Designing a minibinder against sarcosine oxidase subunit gamma

The target is bacterial sarcosine oxidase subunit gamma: MTVDLREIALPRQVDLRVDPIAPAATRIGELLGTPLPVVPNTGSEAVLWLGPDEWLVFGASEDQLRTALGDTPGSVVDVSANRVVYELSGPDARDVLEQGCAIDLHPRAFGPGRCAQTMLARANVILHQVDAAPTYRLLVRPSFAGYLTSWLRDAMSAAG

The starting binder is: MRFLDVFRRLGGRIWELDPYQWYVTIQDKGDDYVSVYVQYFRDYDDDPYVFIFITLRNGEYDEEYADFFPEDREDEIYEFVEDVLREYRRHR

This is the structural model for those sequences.
């Protein structure tokens, strides 16, 4: 077996919306220890880009983000219950995902620090490549979790 | 891209991200929104198609809708997005 699938727990998931050029966006980057990503479809273990003024944040709490946002227009919503997180890792992980992923996963197109709102088979997912091993995180609504894990285990059997 | 006119007809604000990728906001009141990620694909010898990923949040209602369409099926794309907007309005 050269691929592993496990459910992981992230400390929290918070949807953040703010103008990326506002001073509050810089303060939030300082809070997270990394600037809010402004290049489309990029992210880190602390934060994923979801849109021009929207991020999914793991590295800070709702309260911390509201404090850093201050009076700046924007929103902070705890969405920790909205998605379960799976980690697929190992040398064959990309081959597994390629059996059903909607986007091109070739390393030139999708590498460490990339994220995408996409589909895997019939499941809507947020896909994030964490490292070059590779390690992928799949954020999926709970209603799709059983389907997705069954699909992934079948695909892992074909790869192995 | 002609299929982008669907989003203009729906009152969407279109952000060009990269060649062949767009982000669209149709309803956007901070915590409540309908946003759309759009990607265009062209394979060698295949007809081009569009991937559409819609995120909807309205109060505690929070859903994602995604599908693929041939580039020239503007009516199907319109109907798909309009159905999501009806769901959004139903939960206001």
């Amino acid at each position: 077996m050269t691929v592993d699938l496990r459910e992981i727990a992230l400390p929290r998931q918070v949807d953040l919306r703010v103008d990326p050029i506002a001073p509050a966006a810089t303060r939030i980057g300082e809070l997270l220890g990394t600037p809010l990503p402004v290049v489309p479809n990029t992210g880190s273990e602390a934060v994923l880009w979801l849109g021009p003024d929207e991020w999914l944040v793991f590295g800070a709490s709702e309260d911390q983000l509201r404090t850093a946002l201050g009076d700046t227009p924007g929103s902070v919503v705890d969405v920790s219950a909205n998605r379960v997180v799976y980690e697929l890792s190992g040398p064959d992980a990309r081959d597994v995902l390629e059996q059903g992923c909607a986007i091109d996963l070739h390393p030139r197109a999708f590498g460490p620090g990339r994220c995408a709102q996409t589909m895997l088979a019939r499941a809507n997912v947020i896909l994030h490549q964490v490292d070059a091993a590779p390690t992928y995180r799949l954020l999926v609504r709970p209603s799709f979790a059983g389907y997705l894990t069954s699909w992934l285990r079948d695909a892992m059997s074909a790869a192995g | 891209m002609r299929f982008l006119d669907v989003f203009r007809r729906l009152g969407g604000r279109i952000w060009e991200l990269d060649p062949y990728q767009w982000y669209v906001t149709i309803q956007d009141k901070g915590d409540d929104y309908v946003s759309v990620y759009v990607q265009y694909f062209r394979d060698y010898d295949d007809d081009p198609y569009v991937f559409i990923f819609i995120t909807l949040r309205n109060g505690e209602y929070d859903e994602e809708y995604a599908d693929f369409f041939p580039e020239d099926r503007e009516d199907e794309i319109y109907e798909f997005v309009e159905d999501v907007l009806r769901e959004y309005r139903r939960h206001r």

All structures and binding changes here are computed by a model that judges predicted interfaces, and none is measured.

Suppose F51Q and F53V were introduced into the starting binder, our initial template. What would happen to its binding?

Prediction: It would probably weaken greatly, so the template stays. Both phenylalanines sit on the binder's fourth strand, covering target Gln117, Thr118, Met119 and Asn124. Gln51 retains only Met119, and the small Val53 hardly reaches Asn124. Lost aromatic coverage may outweigh the contacts gained elsewhere, though neither mutation is tested alone.

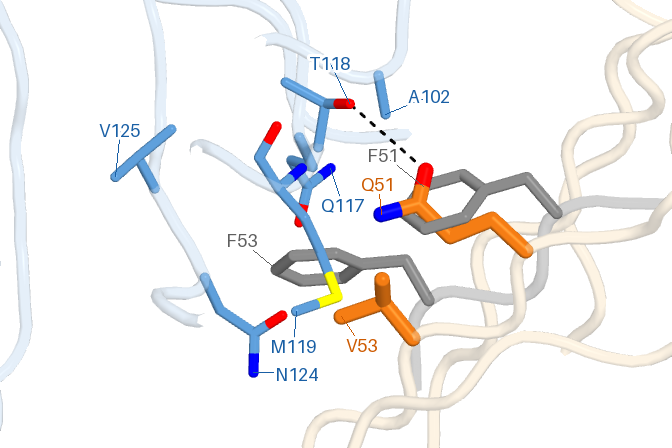
F51Q and F53V near target Gln117, Thr118, Met119 and Asn124, with old side chains gray, new ones orange and target residues blue. Only one of the repeated predictions is pictured each time, with dashes for its possible hydrogen bonds; the text follows the consensus of the predictions, so the two can differ.

Suppose L17E and D62Y were present. Would this become a poorer binder of the target?

Prediction: Yes, a much poorer one, and both are dropped. On the binder's first strand, Glu17 keeps leucine's contacts with target Pro40 and Trp49 but loses Pro52. On the fifth, Tyr62 reaches target Val79 and Arg83 but gives up aspartate's salt bridge to Arg141 and hydrogen bond to Asn82. The binder also shifts. Either a charge beside nonpolar rings or the broken charge pair could be responsible.

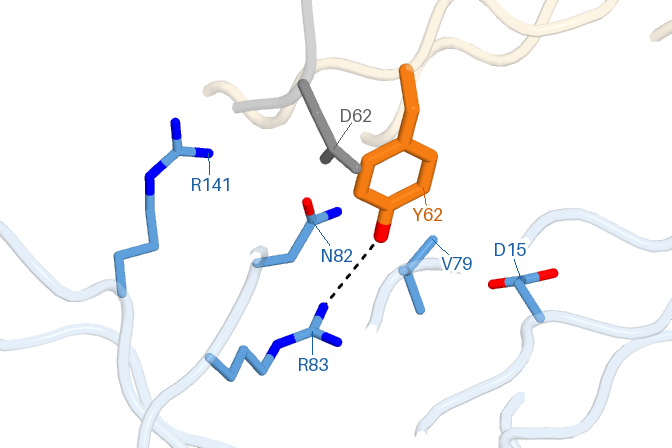
D62Y among target Val79, Asn82, Arg83 and Arg141.

Is the variant with Y23W and F53N worth synthesizing if the goal is tighter binding?

Prediction: No, it probably binds far worse, and it is set aside. Tyr23, on the binder's second strand, lies against target Gly51 and Pro52 and hydrogen bonds to Glu54. Tryptophan adds contact with target Leu50 but lacks the hydroxyl and loses that bond. Meanwhile, Asn53 only grazes target Gln117 and Asn124, which phenylalanine covers. Both losses may contribute.

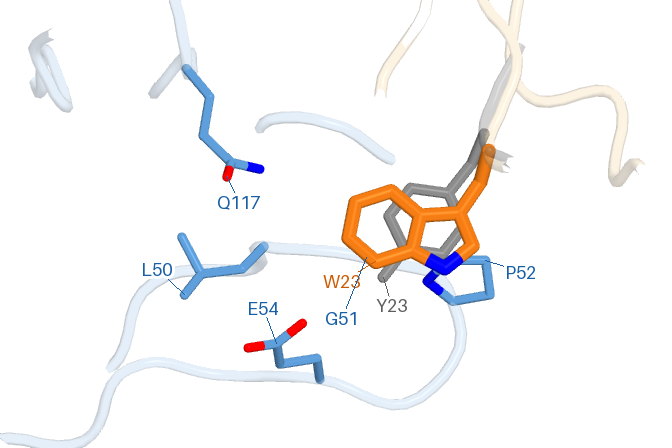
Y23W beside target Leu50, Gly51, Pro52 and Glu54.

Suppose R57Y were introduced into the template. How would binding respond?

Prediction: It would probably weaken sharply, so Arg57 remains. This fourth-strand arginine rests against target Val77 and forms a salt bridge with Asp15. Tyrosine still touches Asp15 and hydrogen bonds to it, but loses both the charge pairing and Val77. This lone mutation suggests that a neutral hydrogen bond is a poor substitute for a long, positive side chain here.

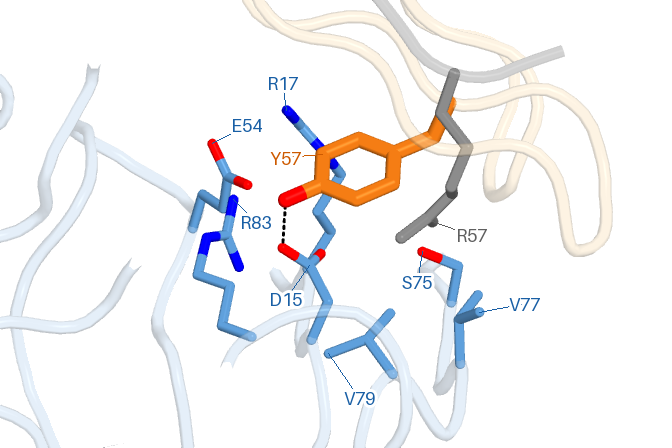
R57Y with target Asp15, Arg17 and Val77.

Suppose the template carried L17G and E63R. Would it be a poorer binder?

Prediction: Yes, far poorer, and neither is kept. Glycine removes the side chain that meets target Pro40, Trp49 and Pro52, and its flexibility may also unsettle the strand. Binder Tyr23 loses its bond to target Glu54 as well. Position 63 goes from faint contact with target Arg141 to no lasting contact, so the missing leucine is the more visible suspect, although the charge reversal could matter too.

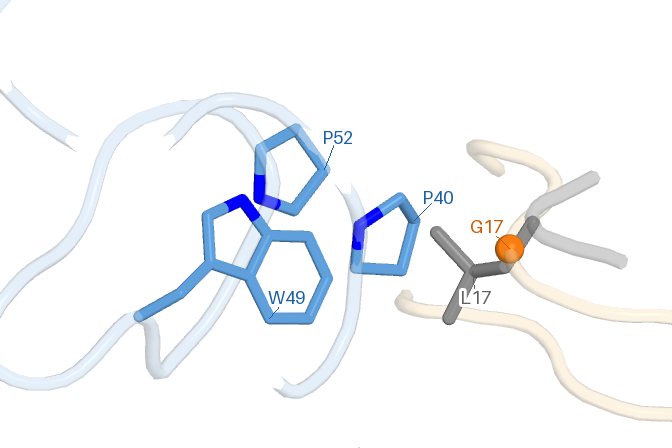
L17G facing target Pro40, Trp49 and Pro52.

Is a variant carrying W15M and D62T worth making for tighter binding?

Prediction: No, it probably binds worse, and the template is unchanged. Met15, on the binder's first strand, touches target Pro52 as tryptophan does. Thr62 preserves hydrogen bonding to target Asn82 and Arg141 but cannot form a salt bridge. Arg141 now pairs with binder Glu63 and lets go of Glu64. That rearrangement may be less favorable, or the smaller residue at 15 may carry the cost.

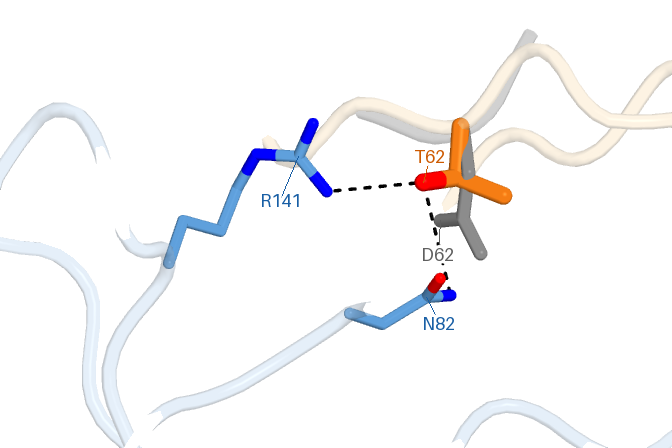
D62T next to target Asn82 and Arg141.

Suppose E64D were introduced. What would happen to binding?

Prediction: It would likely improve, and this variant becomes the template. On the binder's fifth strand, Asp64 keeps glutamate's salt bridges to target Arg83 and Arg141 and its backbone hydrogen bond to Asn124. No new contact explains the gain. Aspartate is one methylene shorter, so it may hold the same charges together while giving up less freedom of movement.

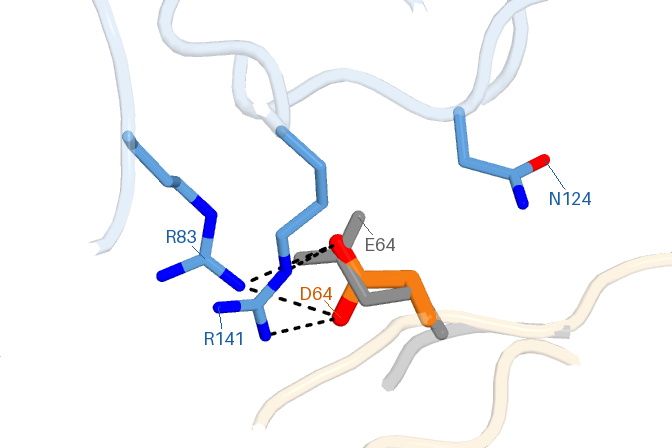
E64D with target Arg83, Asn124 and Arg141.

Suppose L17I were present. Would the binder hold its target less well?

Prediction: No, about as well as before, and Leu17 stays. Isoleucine keeps target Pro40 and Trp49 but loses Pro52, while binder Tyr37 gains contact with target Gln117. This nonpolar patch seems to tolerate different branching in a hydrophobic side chain of the same size.

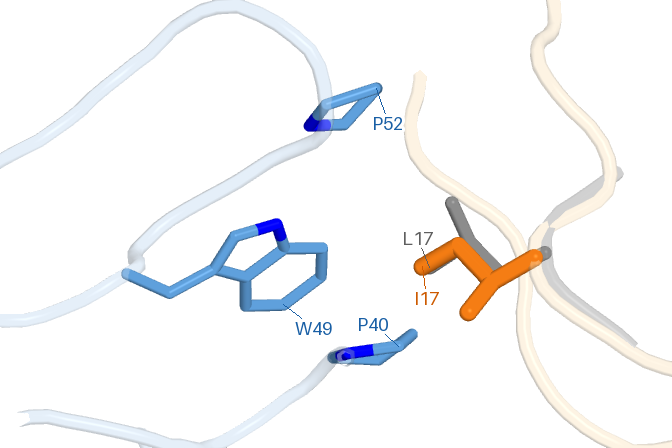
L17I against target Pro40, Trp49 and Pro52.

Would Y33E with Y37T be worth synthesizing in pursuit of tighter binding?

Prediction: No, the pair probably binds much worse and is discarded. Both positions lie on the binder's third strand. Tyr33 leans on target Arg17 and hydrogen bonds to Asp15 and Glu54, whereas Glu33 merely brushes Arg17. Those acidic neighbors may repel glutamate despite the arginine's attraction. Position 37 has only marginal contact with target Gln117 before and after, which points toward Tyr33 without isolating it.

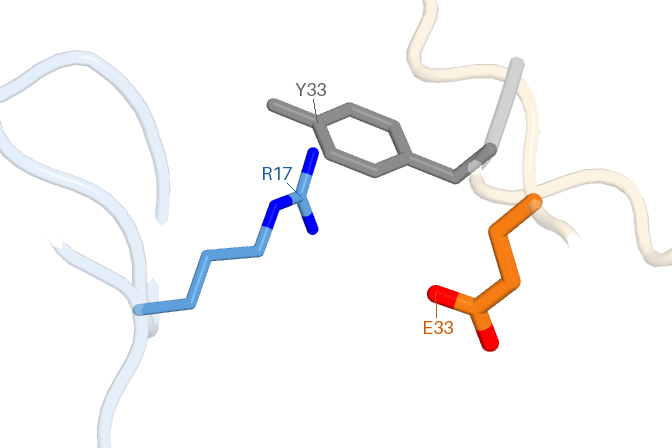
Y33E near target Arg17, with the old binder laid onto the new pose.

Suppose M1P and F51Q were introduced together. What would binding do?

Prediction: It would likely improve, and both enter the template. Binder position 1, in a loop, has no lasting target contact either way. Gln51 replaces phenylalanine's nonpolar contact across target Thr118 and Met119 with hydrogen bonds to Thr118 and the Gln117 backbone, while still resting on Thr118. Binder Phe41 and Phe68 also gain contact with target Ile103 and Met119, respectively. These changes plausibly help, though proline may contribute. In hindsight, F53V looks the likelier problem in the first round.

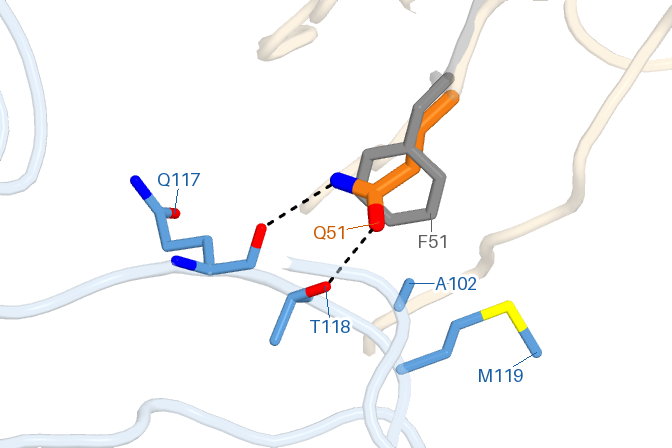
F51Q beside target Ala102, Gln117, Thr118 and Met119.

Suppose Y23W and D64E were present. Would this be a poorer binder?

Prediction: Yes, by a wide margin, so the template holds. Trp23 again gains target Leu50 at the expense of the Glu54 hydrogen bond, and binder Asp31 loses target Ser75 and Val77. Glu64 keeps its salt bridges but undoes an earlier predicted gain. Both rounds containing Trp23 fare badly, suggesting that tyrosine fits better, although each includes another suspect mutation.

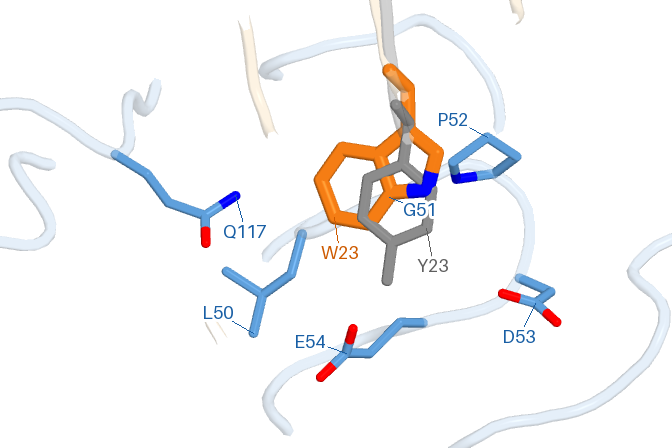
Y23W among target Leu50, Gly51, Pro52, Asp53 and Glu54.

Is the variant with D28S and S35R worth synthesizing for tighter binding?

Prediction: Yes, likely worth it, and it becomes the template. On the binder's second strand, Ser28 replaces a salt bridge to target Arg17 with a hydrogen bond. On the third, Ser35 scarcely reaches target Glu54, but the longer Arg35 forms a salt bridge with it and hydrogen bonds to Gln117. Both mutations make the binder less negative near target Asp53 and Glu54, so they may share the credit.

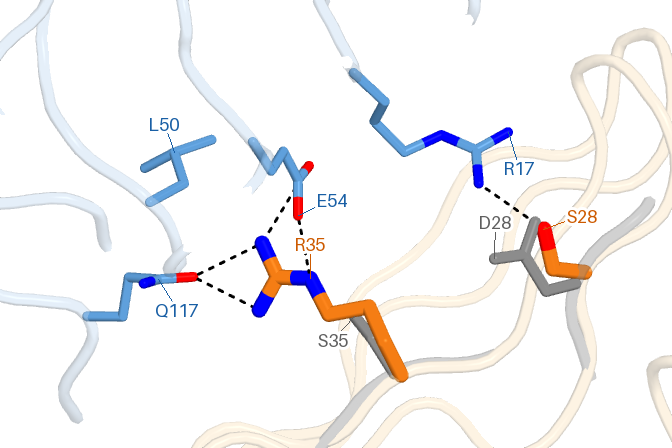
S35R and D28S with target Arg17, Leu50, Glu54 and Gln117.

Suppose S28G were introduced. How would binding change?

Prediction: It would probably weaken, so Ser28 is retained. Glycine has no hydroxyl to offer target Arg17, and binder Gly30 also loses its backbone hydrogen bond to that arginine. A new bond from binder Gln27 to Arg17 apparently does not compensate. Serine may both engage the target and steady the adjoining loop.

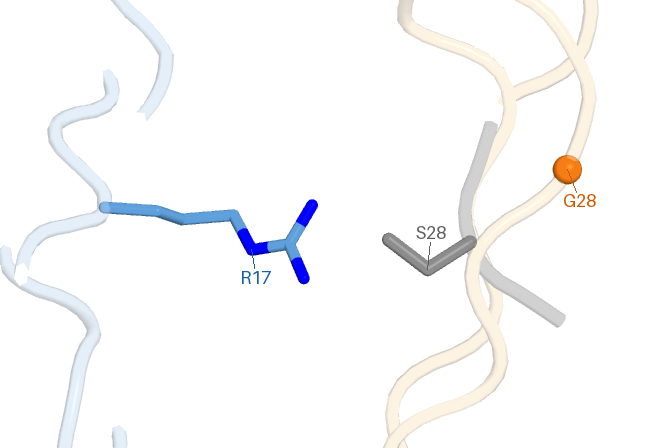
S28G beside target Arg17.

Suppose Q39K and F53K were present. Would binding be poorer?

Prediction: Yes, far poorer, and both are left behind. In the template, third-strand Gln39 lightly touches target Ile103, and Phe53 covers target Gln117, Thr118 and Asn124. The variant cannot be placed reliably, so its contacts offer no explanation. Still, every round that replaces Phe53 has a large predicted loss, suggesting that the ring matters, though it is never changed alone.

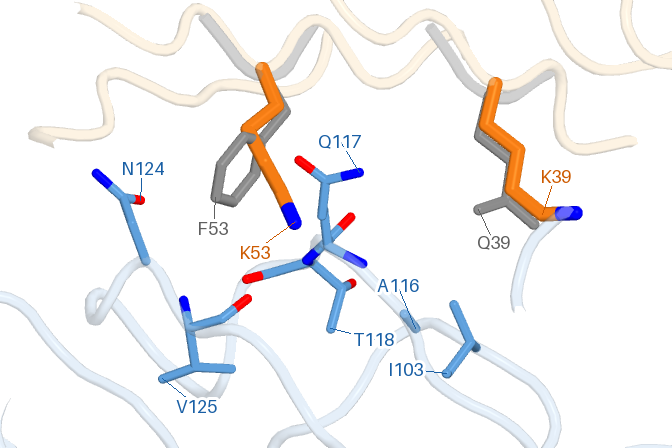
F53K and Q39K near target Ile103, Gln117, Thr118 and Asn124, with the variant laid onto the earlier design's pose.

Is a variant with Q51F and F68L worth making if tighter binding is the aim?

Prediction: Probably not; binding looks about unchanged, and the template stays. Phe51 trades glutamine's hydrogen bonds for nonpolar contact with target Thr118 and Met119. On the binder's fifth strand, Leu68 loses the ring's contacts with target Ala102 and Met119. The contacts do not explain why this costs so little, and the result cautions against treating Gln51 as essential.

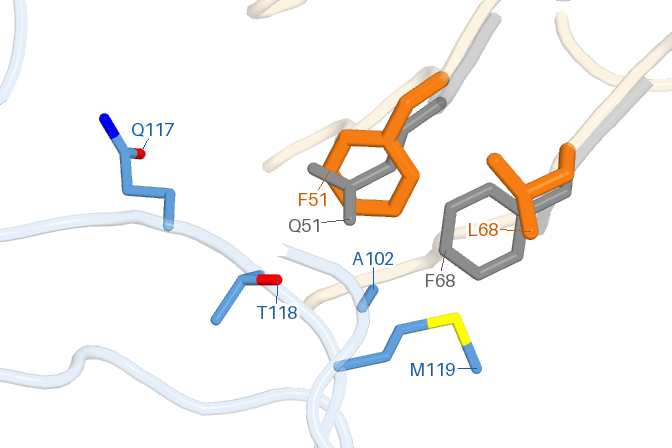
Q51F and F68L around target Ala102, Gln117, Thr118 and Met119.

Suppose L17I were introduced into the current template. What would happen to its binding?

Prediction: Probably little change at all, and leucine is kept. Here binder Leu17 touches target Trp49 and Pro52, while Ile17 touches Trp49 and Pro40. Exchanging one proline contact for another seems an even trade, consistent with the earlier isoleucine round.

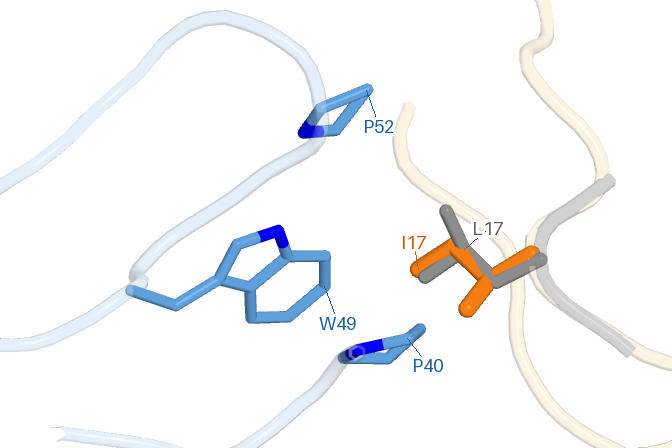
L17I alongside target Pro40, Trp49 and Pro52.

The best design carries M1P, D28S, S35R, F51Q and E64D. Its interface is confidently modelled, and it is predicted to bind far better than the start.

Its sequence is: PRFLDVFRRLGGRIWELDPYQWYVTIQSKGDDYVRVYVQYFRDYDDDPYVQIFITLRNGEYDEDYADFFPEDREDEIYEFVEDVLREYRRHR

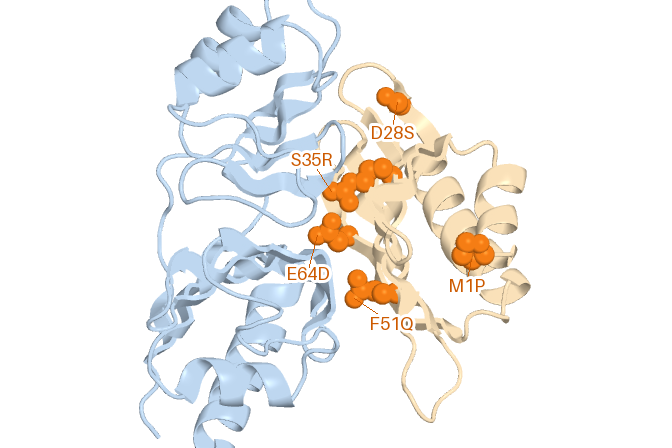
The whole final complex, with the target pale blue, the binder pale orange and side chains that differ from the start as orange spheres.

Against this target, the predictions favor carefully placed charges. Binder Asp62 and Asp64 suit the basic patch around target Arg83 and Arg141, with the shorter acid preferred at 64. Binder Arg57 pairs with target Asp15, and binder Arg35 with target Glu54. Facing target Arg17, serine at binder position 28 does better than glycine.

They also favor keeping the binder's Phe53 over target Gln117, Thr118 and Asn124, and its Tyr23 and Tyr33, which combine ring contact with hydrogen bonds to target Glu54, though this evidence comes from paired mutations. Binder position 17 accepts leucine or isoleucine against target Trp49, and position 51 can work with glutamine or phenylalanine. The changes to avoid, as modelled, are small or polar replacements for Phe53, tryptophan at 23, glutamate at 33, glycine or glutamate at 17, and loss of the charge at 57 or 62.